# Substitutions in a minibinder against a mycobacterial synthase

A leucine near the start of a target helix, with acidic residues close by, was the landmark of this site. The target came from phthioceranic/hydroxyphthioceranic acid synthase of Mycobacterium, and the binder was a 77-residue minibinder.

Target sequence: MQRSERSQLRAELAELPLDEWPTRLRRLISEQVSLILRRTIDPDRPLTDYGLDSLGNLELRTRIETETGIRISSTDITTVRGLADHLCKKLAPAEDAPATM

Starting binder: SWEDLFEDYTEEELRELIRMMEKRIKELKYELDEEIRSSGNPEEARRIMRRIGFHQRLLRRAKRALERMIRERERRR

A model of the two together, with the target as the first chain:
Amino acid sequence: MQRSERSQLRAELAELPLDEWPTRLRRLISEQVSLILRRTIDPDRPLTDYGLDSLGNLELRTRIETETGIRISSTDITTVRGLADHLCKKLAPAEDAPATM
Amino acid sequence: SWEDLFEDYTEEELRELIRMMEKRIKELKYELDEEIRSSGNPEEARRIMRRIGFHQRLLRRAKRALERMIRERERRR
């Protein structure tokens, strides 16, 4: 179950250009947020503006770790876009891309 | 893992989080009862039940983390 979810995400990302990873991760995060808040989220508006409290923060971080294998800090929960960019940095190849210089 | 989830919390923050989880579980149980009494949408009821279970597991982990923090503080005395 858990392996299947993480393996599916990583396989999906591996098939995407690196510059499309933020968009894919925003979709993942938005899906998780909608389970908690049950509303449409502006990706640039702070999640606290939608009523995400400290427990909701923990719930979201726990769900993200389940989906990605990445443990994140409570302060990483800012906006959908900010969190997606954070995850992208953690999932992408480090400093890479000598070939793409 | 969930064991490291509470690493950055103080005892007081964790106690407050535990209180919030207990309240959230009560709220979700009332929501479930209300959903069942109304039209009884099966998908919504299942969503609420999954959230209850999630919070119950999280609560158990939080209580264990708090007990660990207390034991460690007592050991250092």
């Amino acid at each position: 179950m858990q392996r299947s979810e993480r393996s599916q995400l990583r396989a999906e990302l591996a098939e995407l250009p690196l510059d499309e990873w933020p968009t894919r991760l925003r979709r993942l995060i938005s899906e998780q947020v909608s389970l908690i808040l049950r509303r449409t989220i502006d990706p640039d508006r702070p999640l606290t503006d939608y009523g995400l409290d400290s427990l909701g923060n923990l719930e979201l971080r726990t769900r993200i770790e389940t989906e990605t294998g990445i443990r994140i800090s409570s302060t990483d929960i800012t906006t959908v876009r900010g969190l997606a960019d954070h995850l992208c940095k953690k999932l992408a190849p480090a400093e890479d891309a000598p070939a793409t210089m | 893992s969930w064991e490291d989830l509470f690493e950055d919390y103080t005892e007081e923050e964790l106690r407050e989080l535990i209180r919030m989880m207990e309240k959230r579980i009560k709220e979700l149980k009332y929501e479930l009862d209300e959903e069942i009494r109304s039209s009884g949408n099966p998908e919504e009821a299942r969503r609420i039940m999954r959230r209850i279970g999630f919070h119950q597991r999280l609560l158990r982990r939080a209580k264990r983390a708090l007990e660990r923090m207390i034991r460690e503080r007592e050991r250092r005395r």

All structures and binding outcomes here were computational predictions, and none was measured.

That leucine, target Leu55, initially lay against Leu17, Met20, Met21 and Arg24 of binder helix 1 and His55 of helix 2. The binder's N-terminal loop ran past target Leu58, Arg61 and Thr62. Each mutant was made from and compared with the best design so far, called the reference. Substitutions always refer to the binder.

## 1. M21Y, F54Y

With M21Y and F54Y, the modelled interaction became much weaker. Binder Met21 had rested on target Leu55, and binder Phe54 on target Glu59 and Thr62. The mutant could not be placed reliably, so its contacts were unknown. A rigid ring at 21 or an added hydroxyl at 54 may have fitted poorly.

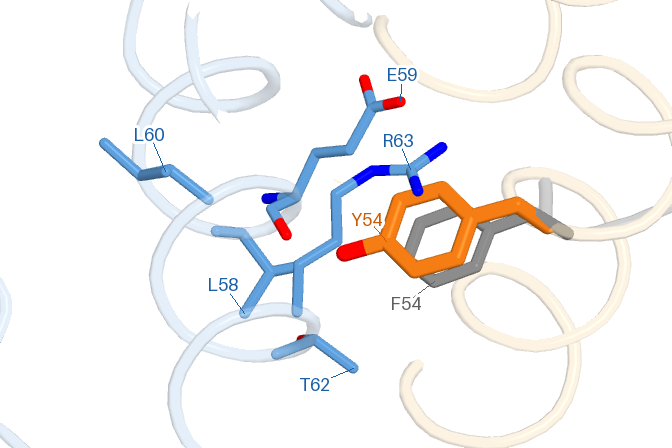
F54Y near target Glu59, Thr62 and Arg63, with the mutant laid onto the reference pose, the old side chain gray, the new one orange and target residues blue. Dashes in these pictures mark polar contacts in a single prediction; the text goes by what most predictions agree on, which may be fewer bonds.

## 2. L17T, M21V, R24Q

The L17T, M21V and R24Q mutant was predicted to bind more weakly. All three positions had covered target Leu55. Binder Val21 now only grazed it, and binder Thr17 just brushed target Leu58. Binder Gln24 still lay against target Leu55 but, being neutral, lost the arginine's salt bridges to target Asp53 and Glu59. Shorter reach and lost charge were both plausible costs.

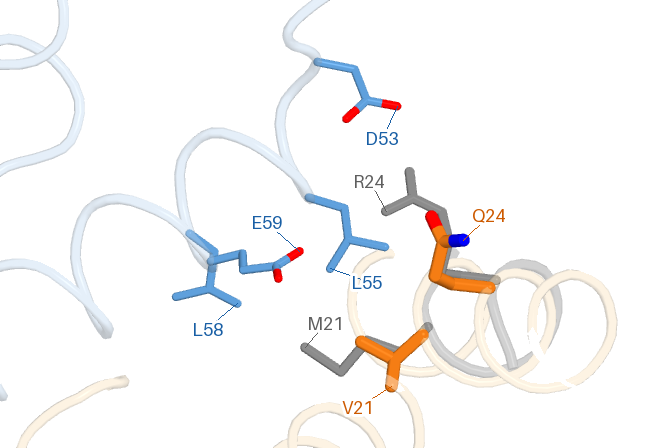
R24Q and M21V beside target Asp53, Leu55, Leu58 and Glu59.

## 3. R24A, S39G

R24A with S39G was expected to reduce affinity. Binder Arg24 had offered its hydrocarbon stem to target Leu55 and its charged tip to target Asp53 and Glu59; alanine kept only a faint touch on the leucine. Binder position 39 made no lasting contact in either form, so R24A was the likelier cause, though glycine might have loosened the loop.

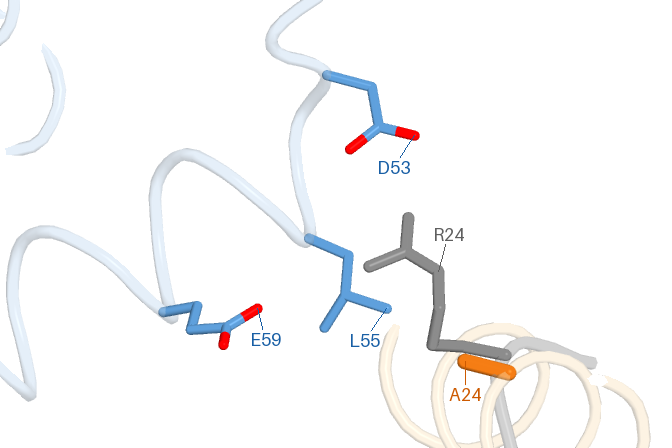
R24A facing target Asp53, Leu55 and Glu59.

## 4. R24A, N41D, R51H

Combining R24A, N41D and R51H weakened the modelled interaction. Binder Ala24 again hardly reached target Leu55, and position 41 stayed clear of the target. Binder Arg51 had paired with target Glu59 while sitting near the like-charged target Arg63. Histidine removed that possible repulsion but offered Glu59 only a hydrogen bond, leaving this acid without either arginine partner.

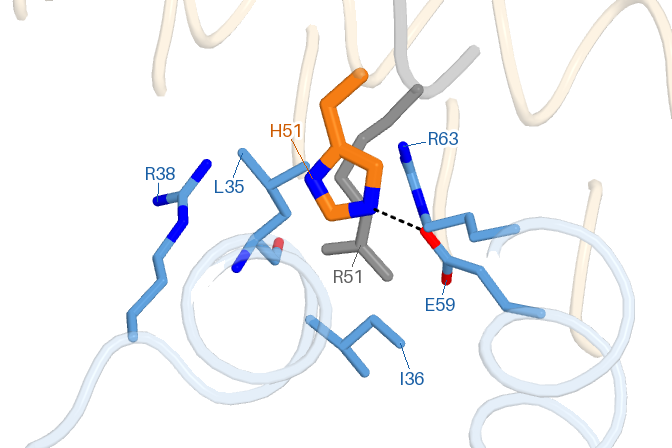
R51H near target Ile36, Glu59 and Arg63.

## 5. D4S, L5F, L58F

D4S, L5F and L58F gave a mutant predicted to bind far more weakly. Binder Ser4 kept a hydrogen bond to target Arg71, and both phenylalanines met target Leu58, as the leucines had. The losses lay elsewhere: binder Tyr9, Leu17 and Met20 parted from target Arg61, Leu55 and Asp53, respectively. The larger rings may have propped the surfaces apart.

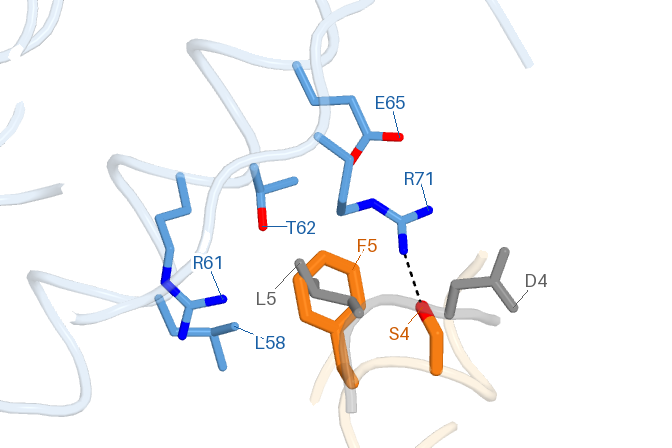
L5F and D4S near target Leu58, Arg61, Thr62 and Arg71.

## 6. S1A, E44D, L58S

Predicted affinity fell with S1A, E44D and L58S. Binder residue 1 lost its backbone hydrogen bond to target Glu65, and the shorter binder Asp44 did not keep the salt bridge to target Arg38. Binder Ser58, small and polar, gave up the packing against target Leu58. Binder Arg24 also let go of target Glu59, so no single loss could be blamed.

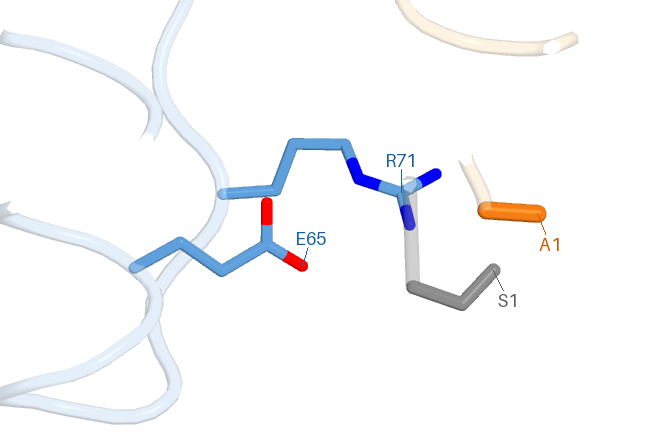
S1A beside target Glu65 and Arg71.

## 7. L5R, M20I

The mutant carrying L5R and M20I was expected to bind less tightly. Binder Arg5 retained the leucine's contact with target Leu58, hydrogen-bonded to target Thr62 and formed a salt bridge with target Glu65. However, it brought positive charge near target Arg61, which lost its hydrogen bond from binder Tyr9. Binder Ile20 held target Leu55 but not Asp53, and binder Arg24 separated from target Glu59. The new polar contacts apparently did not repay these costs.

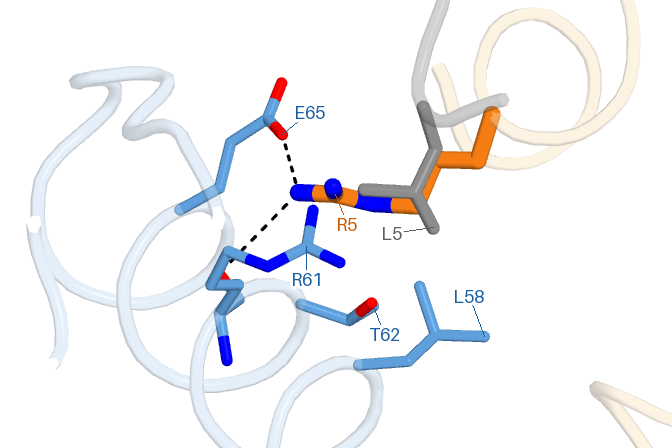
L5R among target Leu58, Arg61, Thr62 and Glu65.

## 8. L17N, R51K, F54K

After L17N, R51K and F54K, the modelled interaction was far weaker, and no dependable binding arrangement emerged. Asparagine put a polar group where binder Leu17 had covered target Leu55. Lysine preserved the charge at binder position 51, but at 54 it replaced a ring lying on target Glu59 and Thr62 with a cation, possibly unwelcome so near target Arg63.

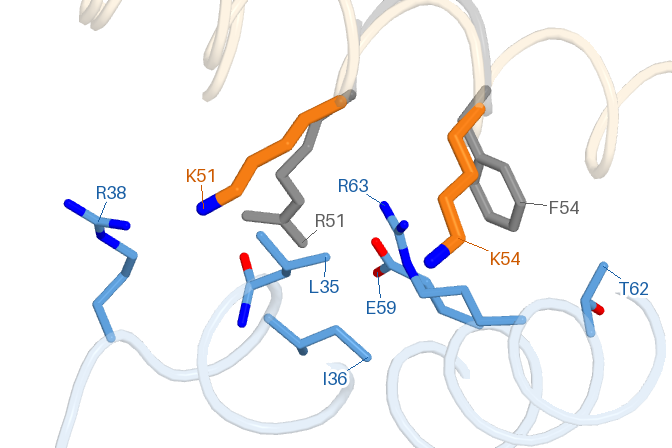
R51K and F54K near target Glu59, Thr62 and Arg63, with the mutant laid onto the reference pose.

## 9. W2A, L17D, F54Q

W2A, L17D and F54Q were expected to reduce affinity sharply. The mutant's position on the target was uncertain. Binder Trp2 had leaned on target Thr62, binder Leu17 on target Leu55, and binder Phe54 on target Glu59 and Thr62. Removing so much nonpolar surface probably hurt, as would burying an aspartate against a leucine.

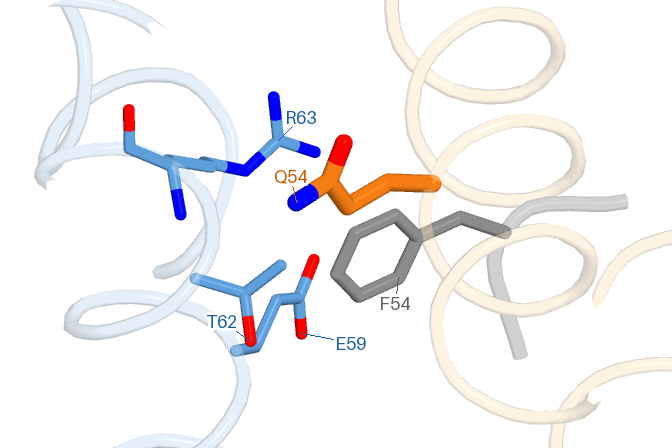
F54Q near target Glu59, Thr62 and Arg63.

## 10. S1P, L17V, R51I

A large drop in predicted affinity followed S1P, L17V and R51I. Binder Pro1 lost the backbone hydrogen bond to target Glu65, and binder Val17 packed against target Leu58 instead of Leu55. Binder Ile51 could not replace the salt bridge to target Glu59. New contacts from binder Leu5 to target Arg61 and from binder Phe54 to target Arg63 evidently did not compensate.

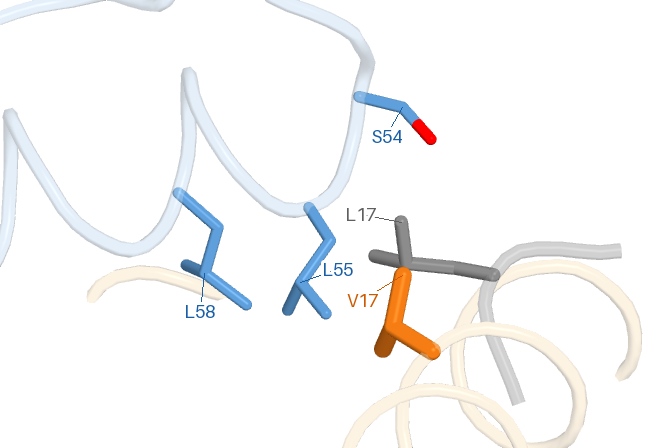
L17V beside target Ser54, Leu55 and Leu58.

## 11. M21Q, F54W

The M21Q and F54W mutant was predicted to bind much more weakly and had no trustworthy docked structure. Glutamine resembles methionine in length, but would present a polar amide to target Leu55. Tryptophan may have been too bulky for the space binder Phe54 occupied over target Glu59 and Thr62. Either substitution could have been responsible.

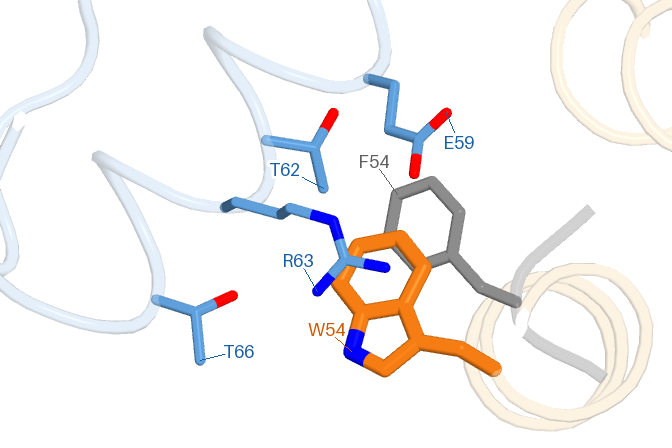
F54W near target Glu59, Thr62, Arg63 and Thr66.

## 12. E7K, R47F

E7K with R47F left predicted affinity essentially unchanged. Binder Arg47 had sat near the like-charged target Arg38, whereas phenylalanine packed against both that residue and target Leu35. Binder Lys7 skimmed target Arg71, where the glutamate had made no lasting contact. The contacts did not explain why the added packing brought no gain, and neither substitution was kept.

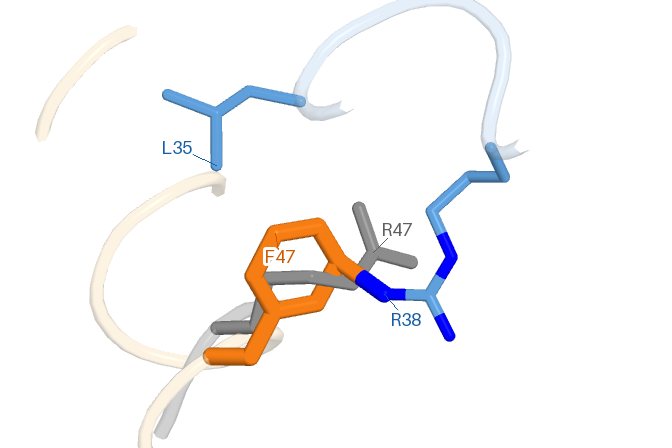
R47F against target Leu35 and Arg38.

## 13. L5R, F54E

The modelled interaction weakened with L5R and F54E. Binder Arg5 again paired with target Glu65, but this time it left target Leu58 and lay near the positive charges of target Arg61 and Arg71. Binder Glu54 exchanged the ring's packing on target Glu59 and Thr62 for a salt bridge to target Arg63. Charge pairs, which must compete with water, seemed a poor trade for nonpolar contact here.

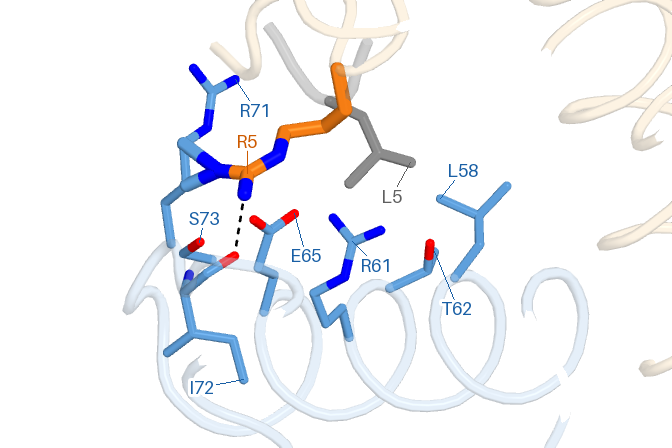
L5R near target Leu58, Arg61, Glu65 and Arg71.

## 14. D4Q, L5S, L58F

D4Q, L5S and L58F were together expected to lower affinity. Binder Gln4 lost the backbone hydrogen bond to target Arg71, and binder Ser5 withdrew from target Leu58, though binder Phe58 still met it. As in mutant 5, binder Tyr9 released target Arg61 and binder Leu17 released target Leu55. The shared L58F may have caused this shift, but it was never tested alone.

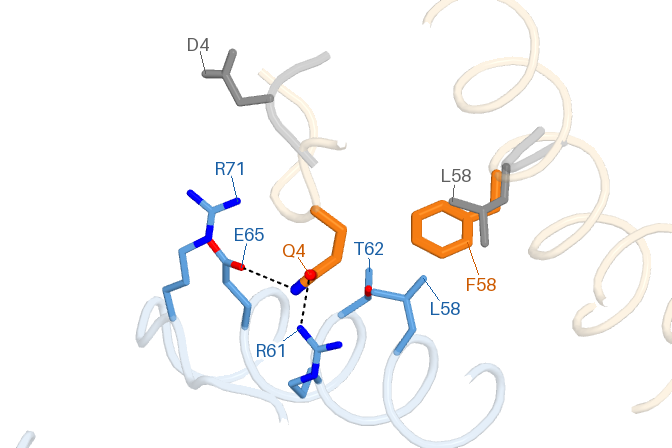
D4Q and L58F near target Leu58, Thr62 and Arg71, with the reference binder laid onto the mutant's pose.

## 15. L5I, M21I

With L5I and M21I, the binder was predicted to bind more tightly, and this mutant became the reference. Binder Ile5 extended the leucine's packing from target Leu58 to Arg61 and Thr62, while binder Ile21 stayed on target Leu55. Binder Phe54 gained target Arg63, although binder Met20 left target Asp53 and binder His55 left target Leu55. The broader fit of a branched, uncharged side chain at position 5 was a plausible source of the gain, though the substitutions were not separated.

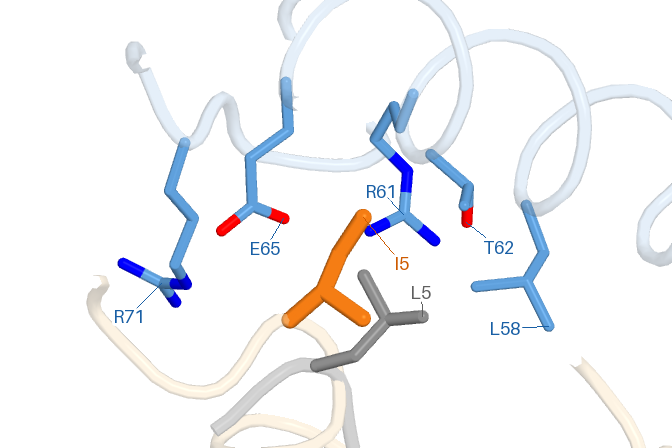
L5I beside target Leu58, Arg61 and Thr62.

## 16. W2Y, I21Q, L58I

W2Y, I21Q and L58I made the modelled interaction much weaker than that of the new reference, with no reliable placement on the target. Binder Trp2 had already ceased to make lasting contact, so suspicion fell on the other two. Glutamine at 21 again put a polar group where target Leu55 had been covered, and isoleucine's earlier branching may have fitted poorly against target Leu58.

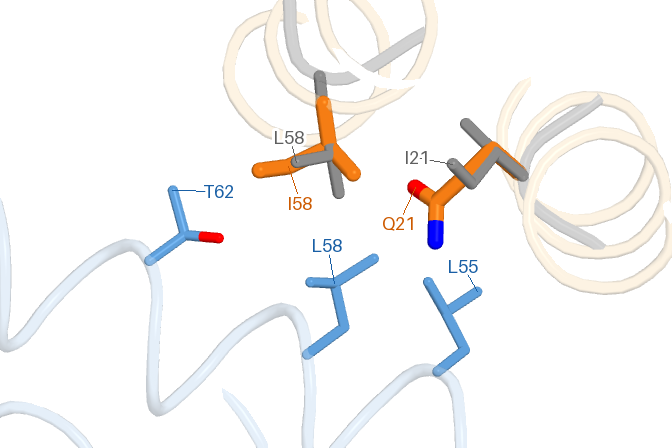
L58I and I21Q near target Leu55, Leu58 and Thr62, with the mutant laid onto the reference pose.

## 17. W2P, I21M, H55L

W2P, I21M and H55L were expected to enhance affinity, and the mutant was carried forward as the reference, retaining Ile5. Binder position 2 stayed off the target, and the restored Met21 lay on target Leu55 as isoleucine had. Binder Leu55 packed against target Glu59 in place of the histidine's hydrogen bond. Binder Met20 regained target Asp53, and binder Glu31 formed a salt bridge with target Arg38. Leucine may have settled the helices into a better fit, but credit could not be assigned to one substitution.

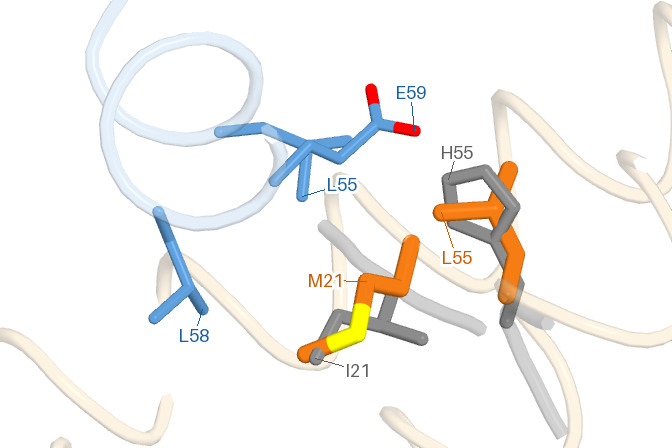
I21M and H55L beside target Leu55, Leu58 and Glu59.

## 18. D4Q, Y9S, L17V

The D4Q, Y9S and L17V mutant was predicted to bind more weakly. Binder Gln4 gained packing and a backbone hydrogen bond at target Arg71, but binder Ser9 lost the tyrosine's hydrogen bond to target Arg61. Binder Leu17 had spanned target Ser54, Leu55 and Leu58; valine only grazed the last. Binder Met20 also left target Asp53. The lost reach at 9 and 17 probably outweighed the gains.

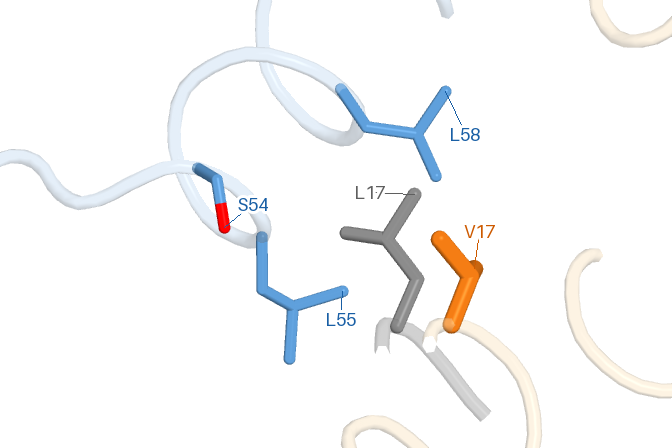
L17V facing target Ser54, Leu55 and Leu58.

## The final design and what the target favored

Mutant 17 was the best overall, differing from the start by W2P, L5I and H55L. Its interface was modelled with confidence, and it was predicted to bind far more tightly than the starting binder.

Final binder: SPEDIFEDYTEEELRELIRMMEKRIKELKYELDEEIRSSGNPEEARRIMRRIGFLQRLLRRAKRALERMIRERERRR

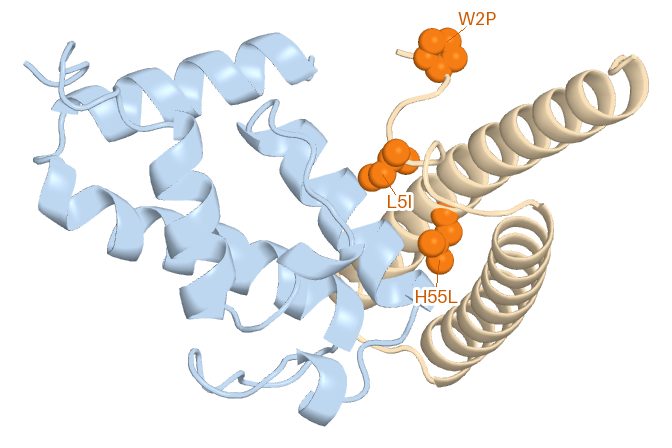
The final complex, with the target pale blue, the binder pale orange and side chains that differ from the start shown as orange spheres.

The predictions favored a continuous nonpolar cover over target Leu55 and Leu58. Binder Leu17, Met20 and Met21 covered the first, with isoleucine also acceptable at 21, and binder Ile5, Phe6, Leu17 and Leu58 covered the second. Binder Phe54 and Leu55 extended the packing over target Glu59, with Phe54 also reaching target Thr62 and Arg63. Around this core, the favored design paired binder Arg24 with target Asp53, binder Arg51 with target Glu59 and binder Glu31 with target Arg38, while binder Tyr9 hydrogen-bonded to target Arg61.

Because substitutions always came in groups, the cautions rested on recurring patterns. The predictions disfavored shorter or polar side chains at binder position 17, glutamine, tyrosine or valine at 21, and arginine, serine or phenylalanine at 5. They also disfavored losing the arginine at 24 or 51, and every replacement tried for binder Phe54 or Leu58. Well-fitted nonpolar side chains, with charge pairs kept at the rim, fared better in the models than added bulk or new charges in the core.